# Side-chain substitutions at a nanobody–target interface

The target is a carboxymuconolactone decarboxylase family protein from Rosenbergiella, possibly a single domain of it.

Target sequence: MSSPLNPLQRAFIPIAVATALGDMPQLDQAIEQGLNQQLPISIAKEVMVHLYAYVGFPRSLNALNTLLTVVKRRKEQGIIDVEGDSSPTPTLQADSLRVGTANQTALVGQPVTGELFEFCPAIDQLLKAHLFGDLFQRPQLSWRDRELSTLCALSVMSVVSSQ

Starting nanobody, numbered sequentially along the chain: QVQLAESGGGLVQPGGSLRLSCSASGGSLIILIMGWYRQAPGKQRELVASILMFFSKDTNYADSVKGRFTISRDNVEKRVYLEMNNLKPEDTAVYYCNAEDVLGEYWGQGTQVTVSS

Here is the predicted structure of the unmutated complex.
Amino acid sequence: MSSPLNPLQRAFIPIAVATALGDMPQLDQAIEQGLNQQLPISIAKEVMVHLYAYVGFPRSLNALNTLLTVVKRRKEQGIIDVEGDSSPTPTLQADSLRVGTANQTALVGQPVTGELFEFCPAIDQLLKAHLFGDLFQRPQLSWRDRELSTLCALSVMSVVSSQ
Amino acid sequence: QVQLAESGGGLVQPGGSLRLSCSASGGSLIILIMGWYRQAPGKQRELVASILMFFSKDTNYADSVKGRFTISRDNVEKRVYLEMNNLKPEDTAVYYCNAEDVLGEYWGQGTQVTVSS
Repeated sequence: MSSPLNPLQRAFIPIAVATALGDMPQLDQAIEQGLNQQLPISIAKEVMVHLYAYVGFPRSLNALNTLLTVVKRRKEQGIIDVEGDSSPTPTLQADSLRVGTANQTALVGQPVTGELFEFCPAIDQLLKAHLFGDLFQRPQLSWRDRELSTLCALSVMSVVSSQ
Repeated sequence: QVQLAESGGGLVQPGGSLRLSCSASGGSLIILIMGWYRQAPGKQRELVASILMFFSKDTNYADSVKGRFTISRDNVEKRVYLEMNNLKPEDTAVYYCNAEDVLGEYWGQGTQVTVSS
């Protein structure tokens, strides 16, 4: 099938979906398929890192443990996987809130405000500082691939919620 | 279950134009890609055009339609359009709307386009 999504994106979509579902057997299979398609391990890691902001640390950590298990299993089988870019994580800005506010404004096209954030300023500050600051400044995934990962998670969270 | 509804097909003379429309309804998953495929009698189904439904409007066209067909989208309504200009007899086919979400792919029932004098 011809598609505007590139092969790396095609490979990590099932991983993002299974992570968000919390379905570790499905995730194990998705990781095997992705690695067979030359998805770098570093990309799989960063998708799971990115998703903690949407699915919580338990599902993100379980997904990372599953990735570790699959990579070890494949190594024992003599399979050589693509490690990907292991560049050091950049030093986070001292003012994650300022950086994240700027990133959020750039992504949305205007400053983000609203009644919910006035009602609960803590969630506004955490979204700006952690999601748009700490996560979005990391170079291991592009902003486009982060948004694709988010769409995967939100899509399947809606399905689970409606059940 | 995503359901796709096509419209806009018909009979047109060579050099003419048609506009196909497709809407997606049902389902709760976010649609990633929508597009158009066609199948002429005795031929395999082939891509005509596709478009990303999020972020940028990245598109993909079959070489045989580049410059003549334009795909466009409405993200909010989950709808795509195919503007077909300078139609040729070889464009005669059943045109199928296609949509892809994170889990699967969906097809419309098709709409006939016939280019004949």

All structures and binding outcomes here are computed predictions, and none has been measured experimentally.

## CDR1 and its neighbouring loops

Round 1 changes the binder's serine 28 to glycine in CDR1. The starting design, our first reference, has no reliably modelled pose, so its contacts are unknown. With glycine, the predicted complex appears about as stable as the reference. Its pose remains uncertain, and serine stays.

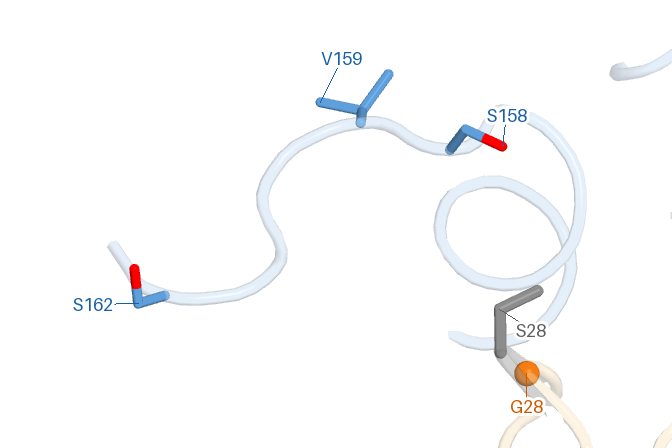
Serine 28 to glycine with target Ser158, Val159 and Ser162; in the close-ups, old side chains are gray, new ones orange and target residues blue. Dashes in these pictures mark polar contacts in a single prediction; some don't hold up in repeat predictions, and the text doesn't count them.

Round 2 changes leucine 32 to threonine, also in CDR1. In silico, this should lower affinity for the target. No dependable pose emerges, but the smaller, more polar threonine may remove useful hydrophobic surface. Leucine is kept.

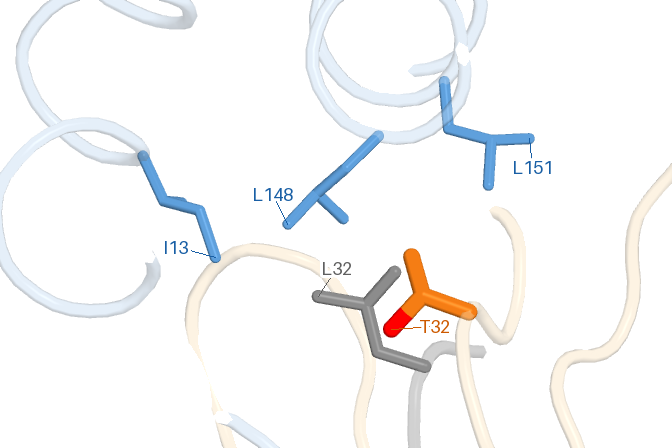
Leucine 32 to threonine with target Ile13, Leu148 and Leu151.

Round 3 combines leucine 29 to tyrosine in CDR1 with valine 102 to tyrosine in CDR3. The pair is predicted to weaken binding and is discarded. Without a trustworthy pose, neither added ring can be blamed.

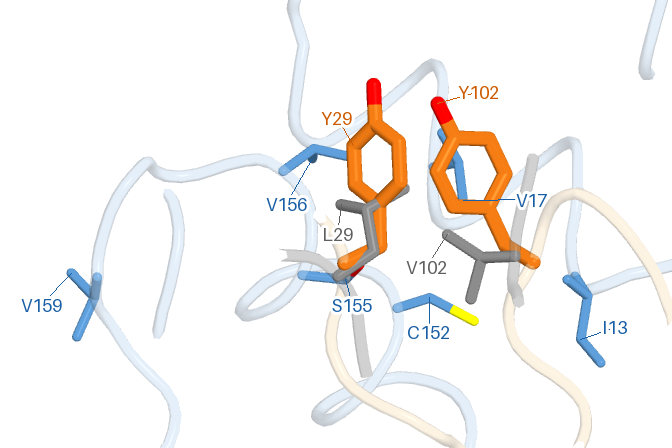
Leucine 29 to tyrosine and valine 102 to tyrosine with target Ile13, Val17, Cys152 and Ser155.

Round 4 pairs isoleucine 30 to methionine in CDR1 with serine 56 to glutamate in CDR2. The modelled interaction roughly matches that of the reference. Added flexibility and negative charge leave the pose unresolved, and neither substitution is retained.

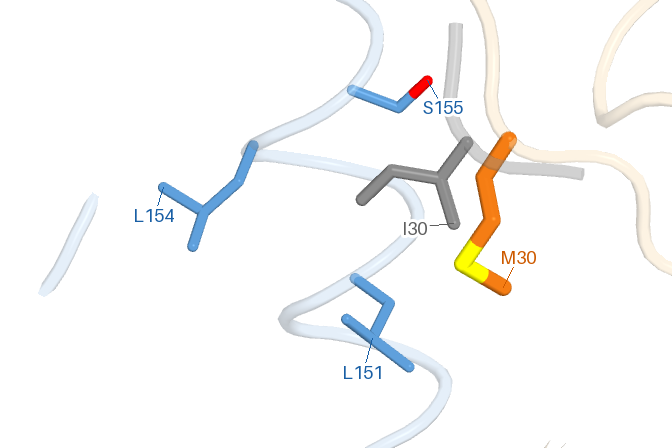
Isoleucine 30 to methionine with target Leu151, Leu154 and Ser155.

Round 5 introduces leucine 52 to proline in CDR2 and glutamate 100 to leucine in CDR3. We can expect looser binding, so both are dropped. The pose is still uncertain, and either the backbone constraint or the lost charge could be responsible.

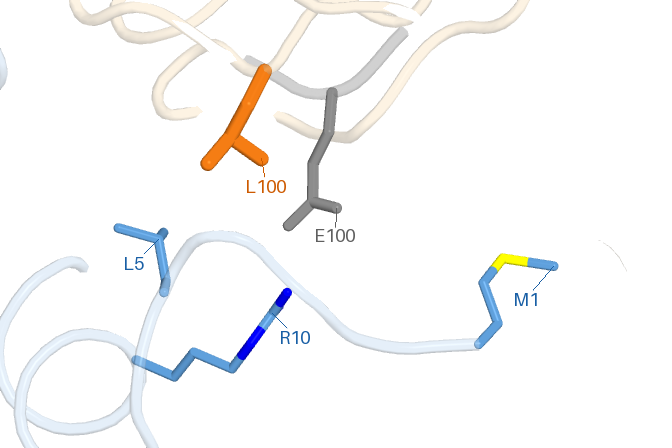
Glutamate 100 to leucine with target Met1, Leu5 and Arg10.

Round 6 changes leucine 29 to histidine in CDR1. Predicted affinity stays about the same. There are no reliable contacts to interpret, and the reference keeps leucine.

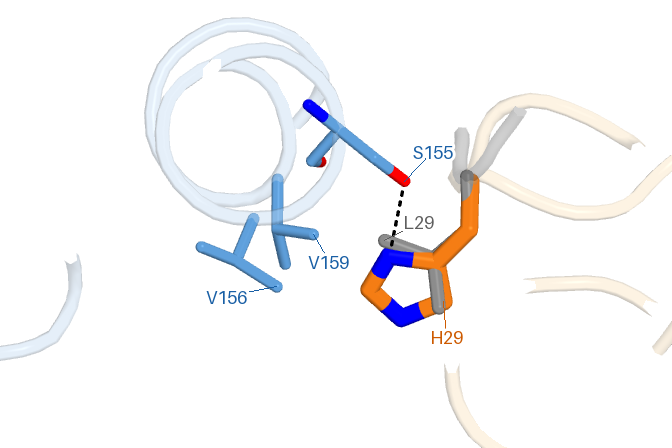
Leucine 29 to histidine with target Ser155, Val156 and Val159.

Round 7 changes isoleucine 30 to tyrosine in CDR1. The predicted complex appears more stable, and this variant becomes the reference. A credible pose now emerges, with Tyr30 lying against the target's helical Leu151, Leu154 and Ser155. A broad ring probably covers this largely hydrophobic patch better than isoleucine or the methionine tried earlier.

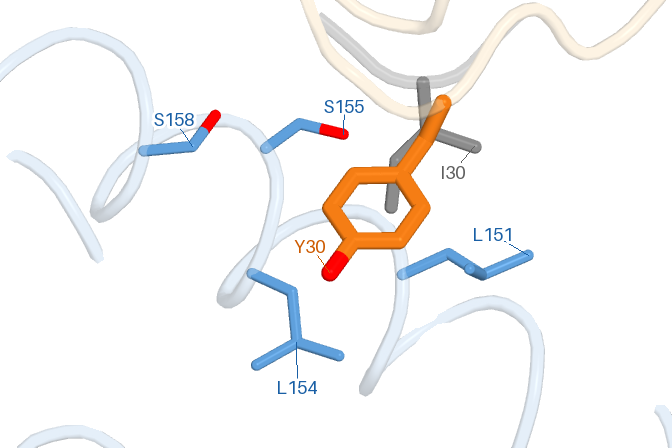
Isoleucine 30 to tyrosine with target Leu151, Leu154, Ser155 and Ser158.

## CDR2 and the surface around target Arg144

Round 8 combines isoleucine 51 to leucine and aspartate 58 to serine in CDR2 with leucine 103 to valine in CDR3. Ile51 grazes target Pro4, Asp58 forms a salt bridge with target Arg144, and Leu103 rests on target Val17 and Val159. In silico, the set should lower affinity, and it is discarded. Ser58 still meets Arg144 through packing and a backbone hydrogen bond, but Leu51 and Val103 make no lasting contact. The pose shifts, separating binder Leu47 from target Ser2 and binder Phe55 from target Leu148. Lost charge pairing and lost packing may both contribute.

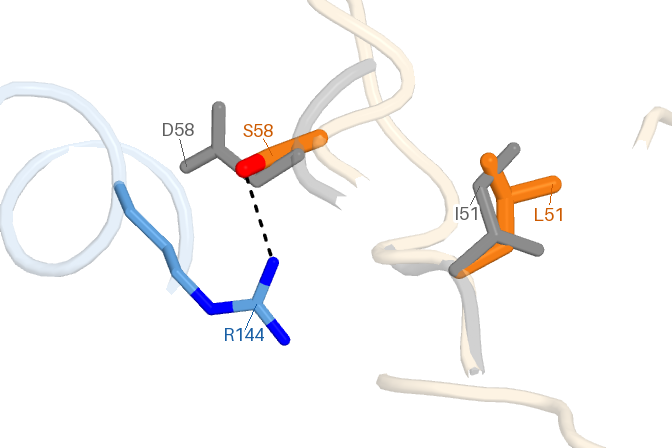
Isoleucine 51 to leucine and aspartate 58 to serine with target Arg144, the old binder laid onto the new pose.

Round 9 changes isoleucine 33 to proline in CDR1, and phenylalanine 54 to tryptophan and phenylalanine 55 to leucine in CDR2. On the target, Ile33 touches Pro4 and Leu5, Phe54 touches Leu151, and Phe55 covers Glu147, Leu148 and Leu151. The combination is predicted to weaken binding and is not kept. The pose becomes unreliable, perhaps because proline distorts the backbone or the resized side chains fit poorly.

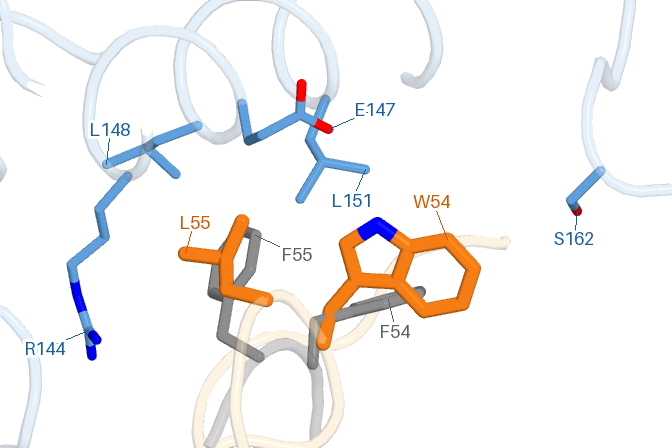
Phenylalanine 54 to tryptophan and phenylalanine 55 to leucine with target Arg144, Glu147, Leu148 and Leu151.

Round 10 changes leucine 52 to arginine, at a CDR2 position that leans on target Pro4. The modelled interaction is weaker than that of the reference. Arg52 brings its positive charge close to target Arg144, making repulsion the likely cause. Leucine stays.

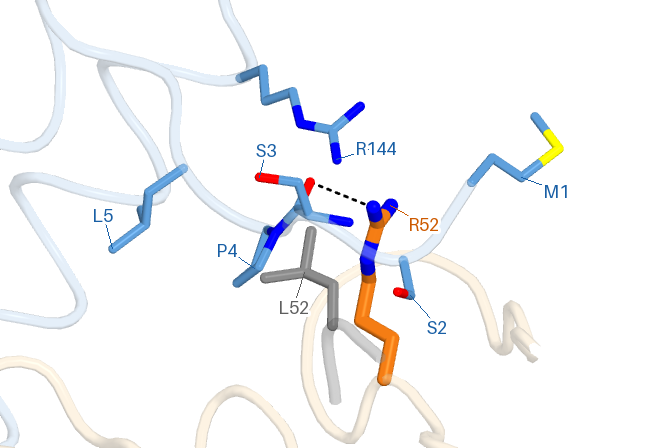
Leucine 52 to arginine with target Pro4, Leu5 and Arg144.

Round 11 introduces serine 50 to valine and phenylalanine 55 to lysine in CDR2, with valine 102 to proline in CDR3. On the target, Ser50 brushes Ser2 and Pro4, Phe55 covers Glu147, Leu148 and Leu151, and Val102 meets Ile13, Val17 and Cys152. We can expect tighter binding, and all three enter the reference.

Val50 now packs against target Pro4, Lys55 forms a salt bridge with target Glu147, and Pro102 sits on target Cys152 and Ser155. Binder Leu32 and Phe54 pick up target Leu151 and Leu148, respectively, while binder Leu47 moves from target Ser2 to Met1. A charge pair may thus be gained while neighbours cover the leucines, although no substitution can be credited alone.

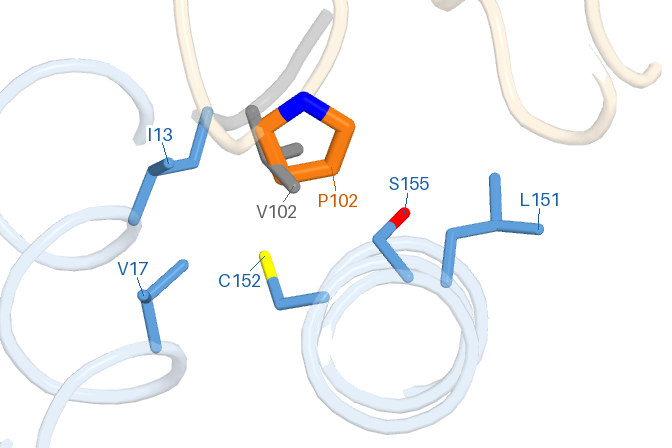
Valine 102 to proline with target Ile13, Val17, Cys152 and Ser155.

## The target's N-terminal loop and adjoining helices

Round 12 combines isoleucine 33 to tyrosine, lysine 55 to isoleucine and leucine 103 to tyrosine, one in each CDR. Ile33 touches target Pro4 and Leu5, Lys55 pairs with target Glu147, and Leu103 contacts target Val17, Ser155 and Val159. Predicted affinity goes down, and the reference stands.

Tyr33 keeps the same partners. Ile55 reaches target Leu107 and Val108 and makes a backbone hydrogen bond with Glu147, but cannot form the salt bridge. Tyr103 only skims the target, and binder Leu52 leaves Pro4. These losses apparently outweigh new contacts from binder Ser28, Tyr30 and Phe54.

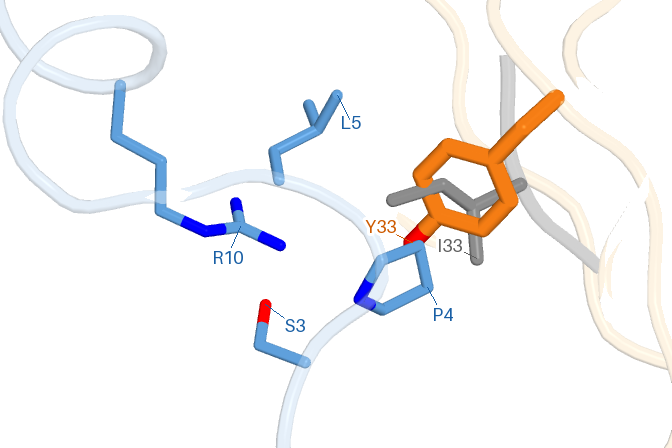
Isoleucine 33 to tyrosine with target Ser3, Pro4, Leu5 and Arg10.

Round 13 changes valine 50 to isoleucine, leucine 52 to alanine and leucine 103 to arginine. The two CDR2 residues rest on target Pro4, and Leu103 on target Val17, Ser155 and Val159. The predicted complex appears much less stable and is rejected. Ile50 spreads over target Ser2, Ser3 and Pro4, Ala52 still touches Pro4, and Arg103 lies on target Val17 and Val156. The contacts do not fully explain so large a drop, though a charge among valines and reduced bulk at position 52 are plausible costs.

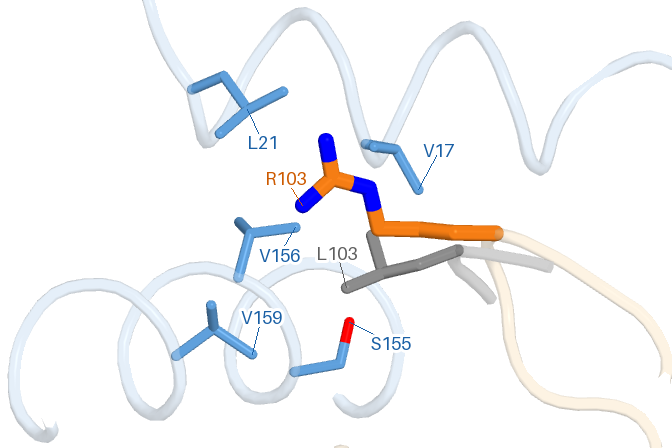
Leucine 103 to arginine with target Val17, Ser155, Val156 and Val159.

Round 14 pairs leucine 52 to tyrosine with phenylalanine 54 to isoleucine in CDR2. Leu52 contacts target Pro4, and Phe54 contacts target Leu148 and Leu151. In silico, the pair should raise affinity, and it is carried forward.

In a shifted pose, Tyr52 hydrogen-bonds to target Gln9 and packs against Gln9, Arg144 and Leu148, while Ile54 lies on target Arg144, Glu147 and Leu148. Binder Leu29 and Tyr30 gain packing and a backbone hydrogen bond, respectively, with target Ser155, and binder Leu32 reaches target Ile13. The broader fit seems to compensate for binder Lys55 leaving Glu147 and binder Leu47 leaving Met1.

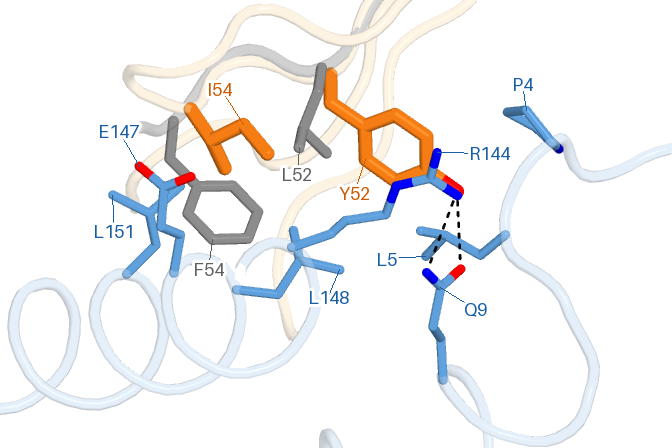
Leucine 52 to tyrosine and phenylalanine 54 to isoleucine with target Gln9, Arg144, Glu147 and Leu148, the old binder laid onto the new pose.

## CDR1 and the helical face around target Leu151

Round 15 combines leucine 32 to arginine, isoleucine 54 to valine and aspartate 58 to threonine. On the target, Leu32 nestles among Ile13, Leu148 and Leu151, Ile54 meets Arg144, Glu147 and Leu148, and Asp58 pairs with Arg144. The set is predicted to weaken binding greatly and is discarded. No reliable pose survives. Charge in a hydrophobic site, a shorter side chain and removal of the acidic partner of Arg144 could each contribute.

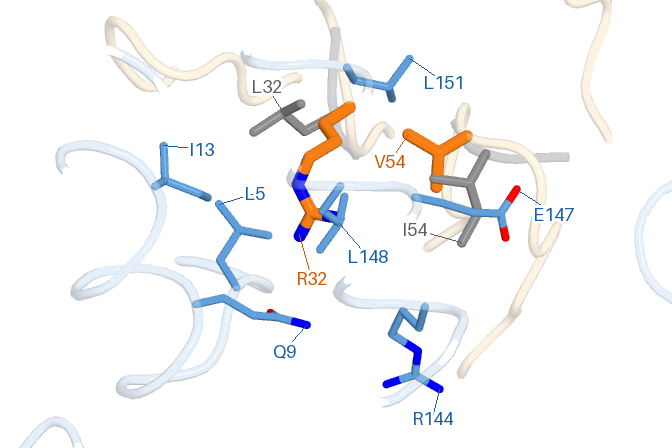
Leucine 32 to arginine and isoleucine 54 to valine with target Ile13, Arg144, Leu148 and Leu151, the variant laid onto the earlier pose.

Round 16 pairs isoleucine 33 to tyrosine with tyrosine 52 to serine. Ile33 touches target Pro4 and Leu5, while Tyr52 spans target Gln9, Arg144 and Leu148. The modelled interaction is far weaker, so the reference stands. Tyr33 keeps its packing and adds a hydrogen bond to target Arg10, but Ser52 makes no persistent contact. The CDR1 contacts gained in round 14 disappear, while binder Lys55, Pro102 and Leu103 gain others. Serine is probably too short to replace the ring, though Tyr33 may share the blame.

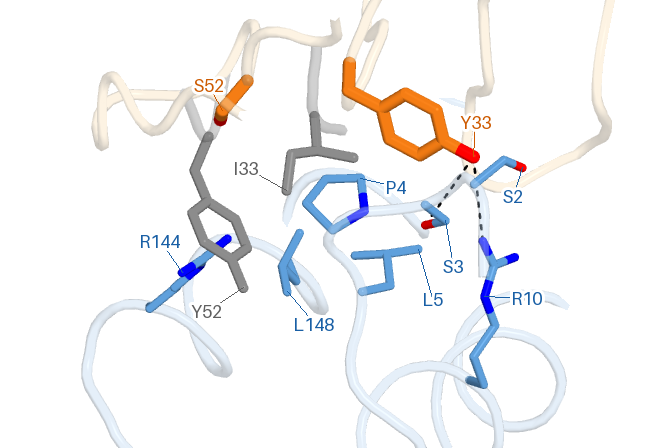
Isoleucine 33 to tyrosine and tyrosine 52 to serine with target Pro4, Leu5, Arg10 and Arg144.

Round 17 introduces isoleucine 31 to phenylalanine and isoleucine 33 to valine in CDR1, with serine 56 to threonine in CDR2. Ile31 grazes target Leu151, Ile33 touches target Pro4 and Leu5, and Ser56 hydrogen-bonds to target Glu147. We can expect tighter binding, and the variant becomes the reference.

Phe31 and Val33 keep their predecessors' contacts, whereas Thr56 rests on target Leu107 and binder Lys55 regains its salt bridge with Glu147. Binder Tyr52 gives up Gln9 and Leu148 and hydrogen-bonds to the Pro4 backbone. The benefit may come from this CDR2 rearrangement, but no substitution is isolated.

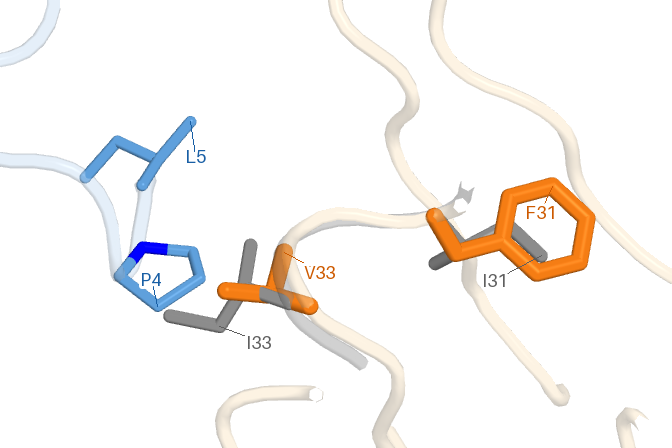
Isoleucine 31 to phenylalanine and isoleucine 33 to valine with target Pro4 and Leu5.

Round 18 combines tyrosine 30 to lysine, phenylalanine 31 to leucine and proline 102 to aspartate. On the target, Tyr30 covers Leu151, Leu154 and Ser155, Phe31 skims Leu151, and Pro102 contacts Cys152 and Ser155. Predicted affinity falls sharply, and the set is dropped. The pose is no longer reliable, possibly because the ring at position 30 is gone and charges now face an uncharged surface.

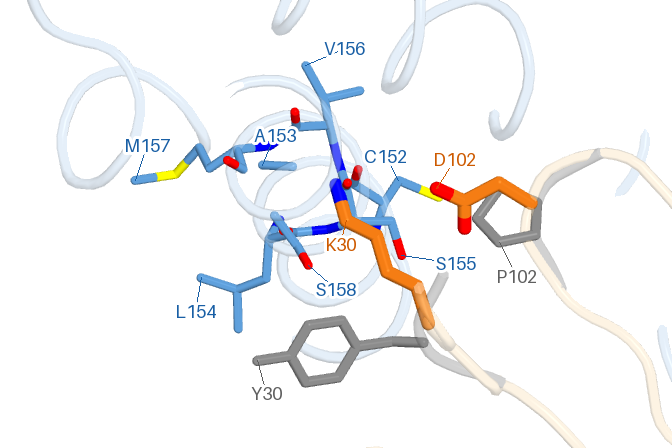
Tyrosine 30 to lysine and proline 102 to aspartate with target Cys152, Leu154 and Ser155, the variant laid onto the earlier pose.

## The interface as a whole

The best design is that of round 17, which also carries the substitutions of rounds 7, 11 and 14. It is predicted to bind far better than the starting nanobody, with moderate confidence in the modelled interface.

Final sequence: QVQLAESGGGLVQPGGSLRLSCSASGGSLYFLVMGWYRQAPGKQRELVAVIYMIKTKDTNYADSVKGRFTISRDNVEKRVYLEMNNLKPEDTAVYYCNAEDPLGEYWGQGTQVTVSS

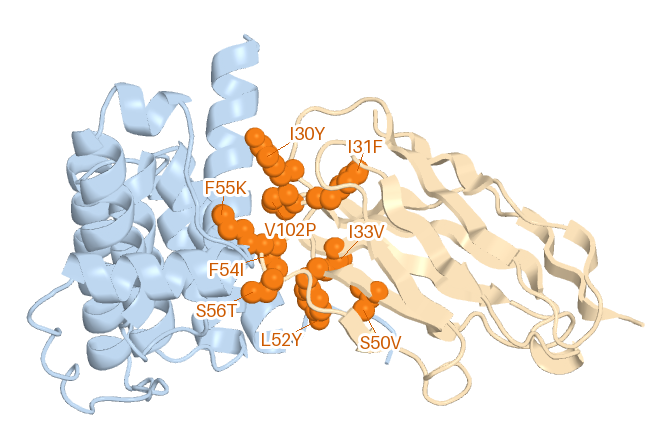
The final complex, with the target pale blue, the binder pale orange and side chains that differ from the start as orange spheres.

The predictions favor uncharged, largely hydrophobic side chains against the target's helical face. An aromatic Tyr30 on the binder covers target Leu151, Leu154 and Ser155, and is the only gain traced to a single substitution. Binder Leu32 fits among target Ile13, Leu148, Leu151 and Cys152, while binder Leu29 and Pro102 add packing at Ser155. At the target's N-terminal loop, the binder's compact Val33 and Val50 rest on Pro4, and its Tyr52 spans from that backbone to Arg144.

Around this core, the predictions favor complementary charges: binder Lys55 with target Glu147, binder Asp58 with target Arg144, and binder Glu100 with target Arg10. Binder Ile54 adds nonpolar packing on target Arg144, Glu147 and Leu148, and binder Thr56 on target Leu107.

On the binder, the clearest things to avoid are arginine at position 52 and threonine at 32, each predicted to weaken binding by itself. Evidence from combined substitutions also argues, less firmly, against charges at 30, 32, 102 or 103, proline or tyrosine at 33, very small side chains at 52, and removal of the acid at 58 or 100.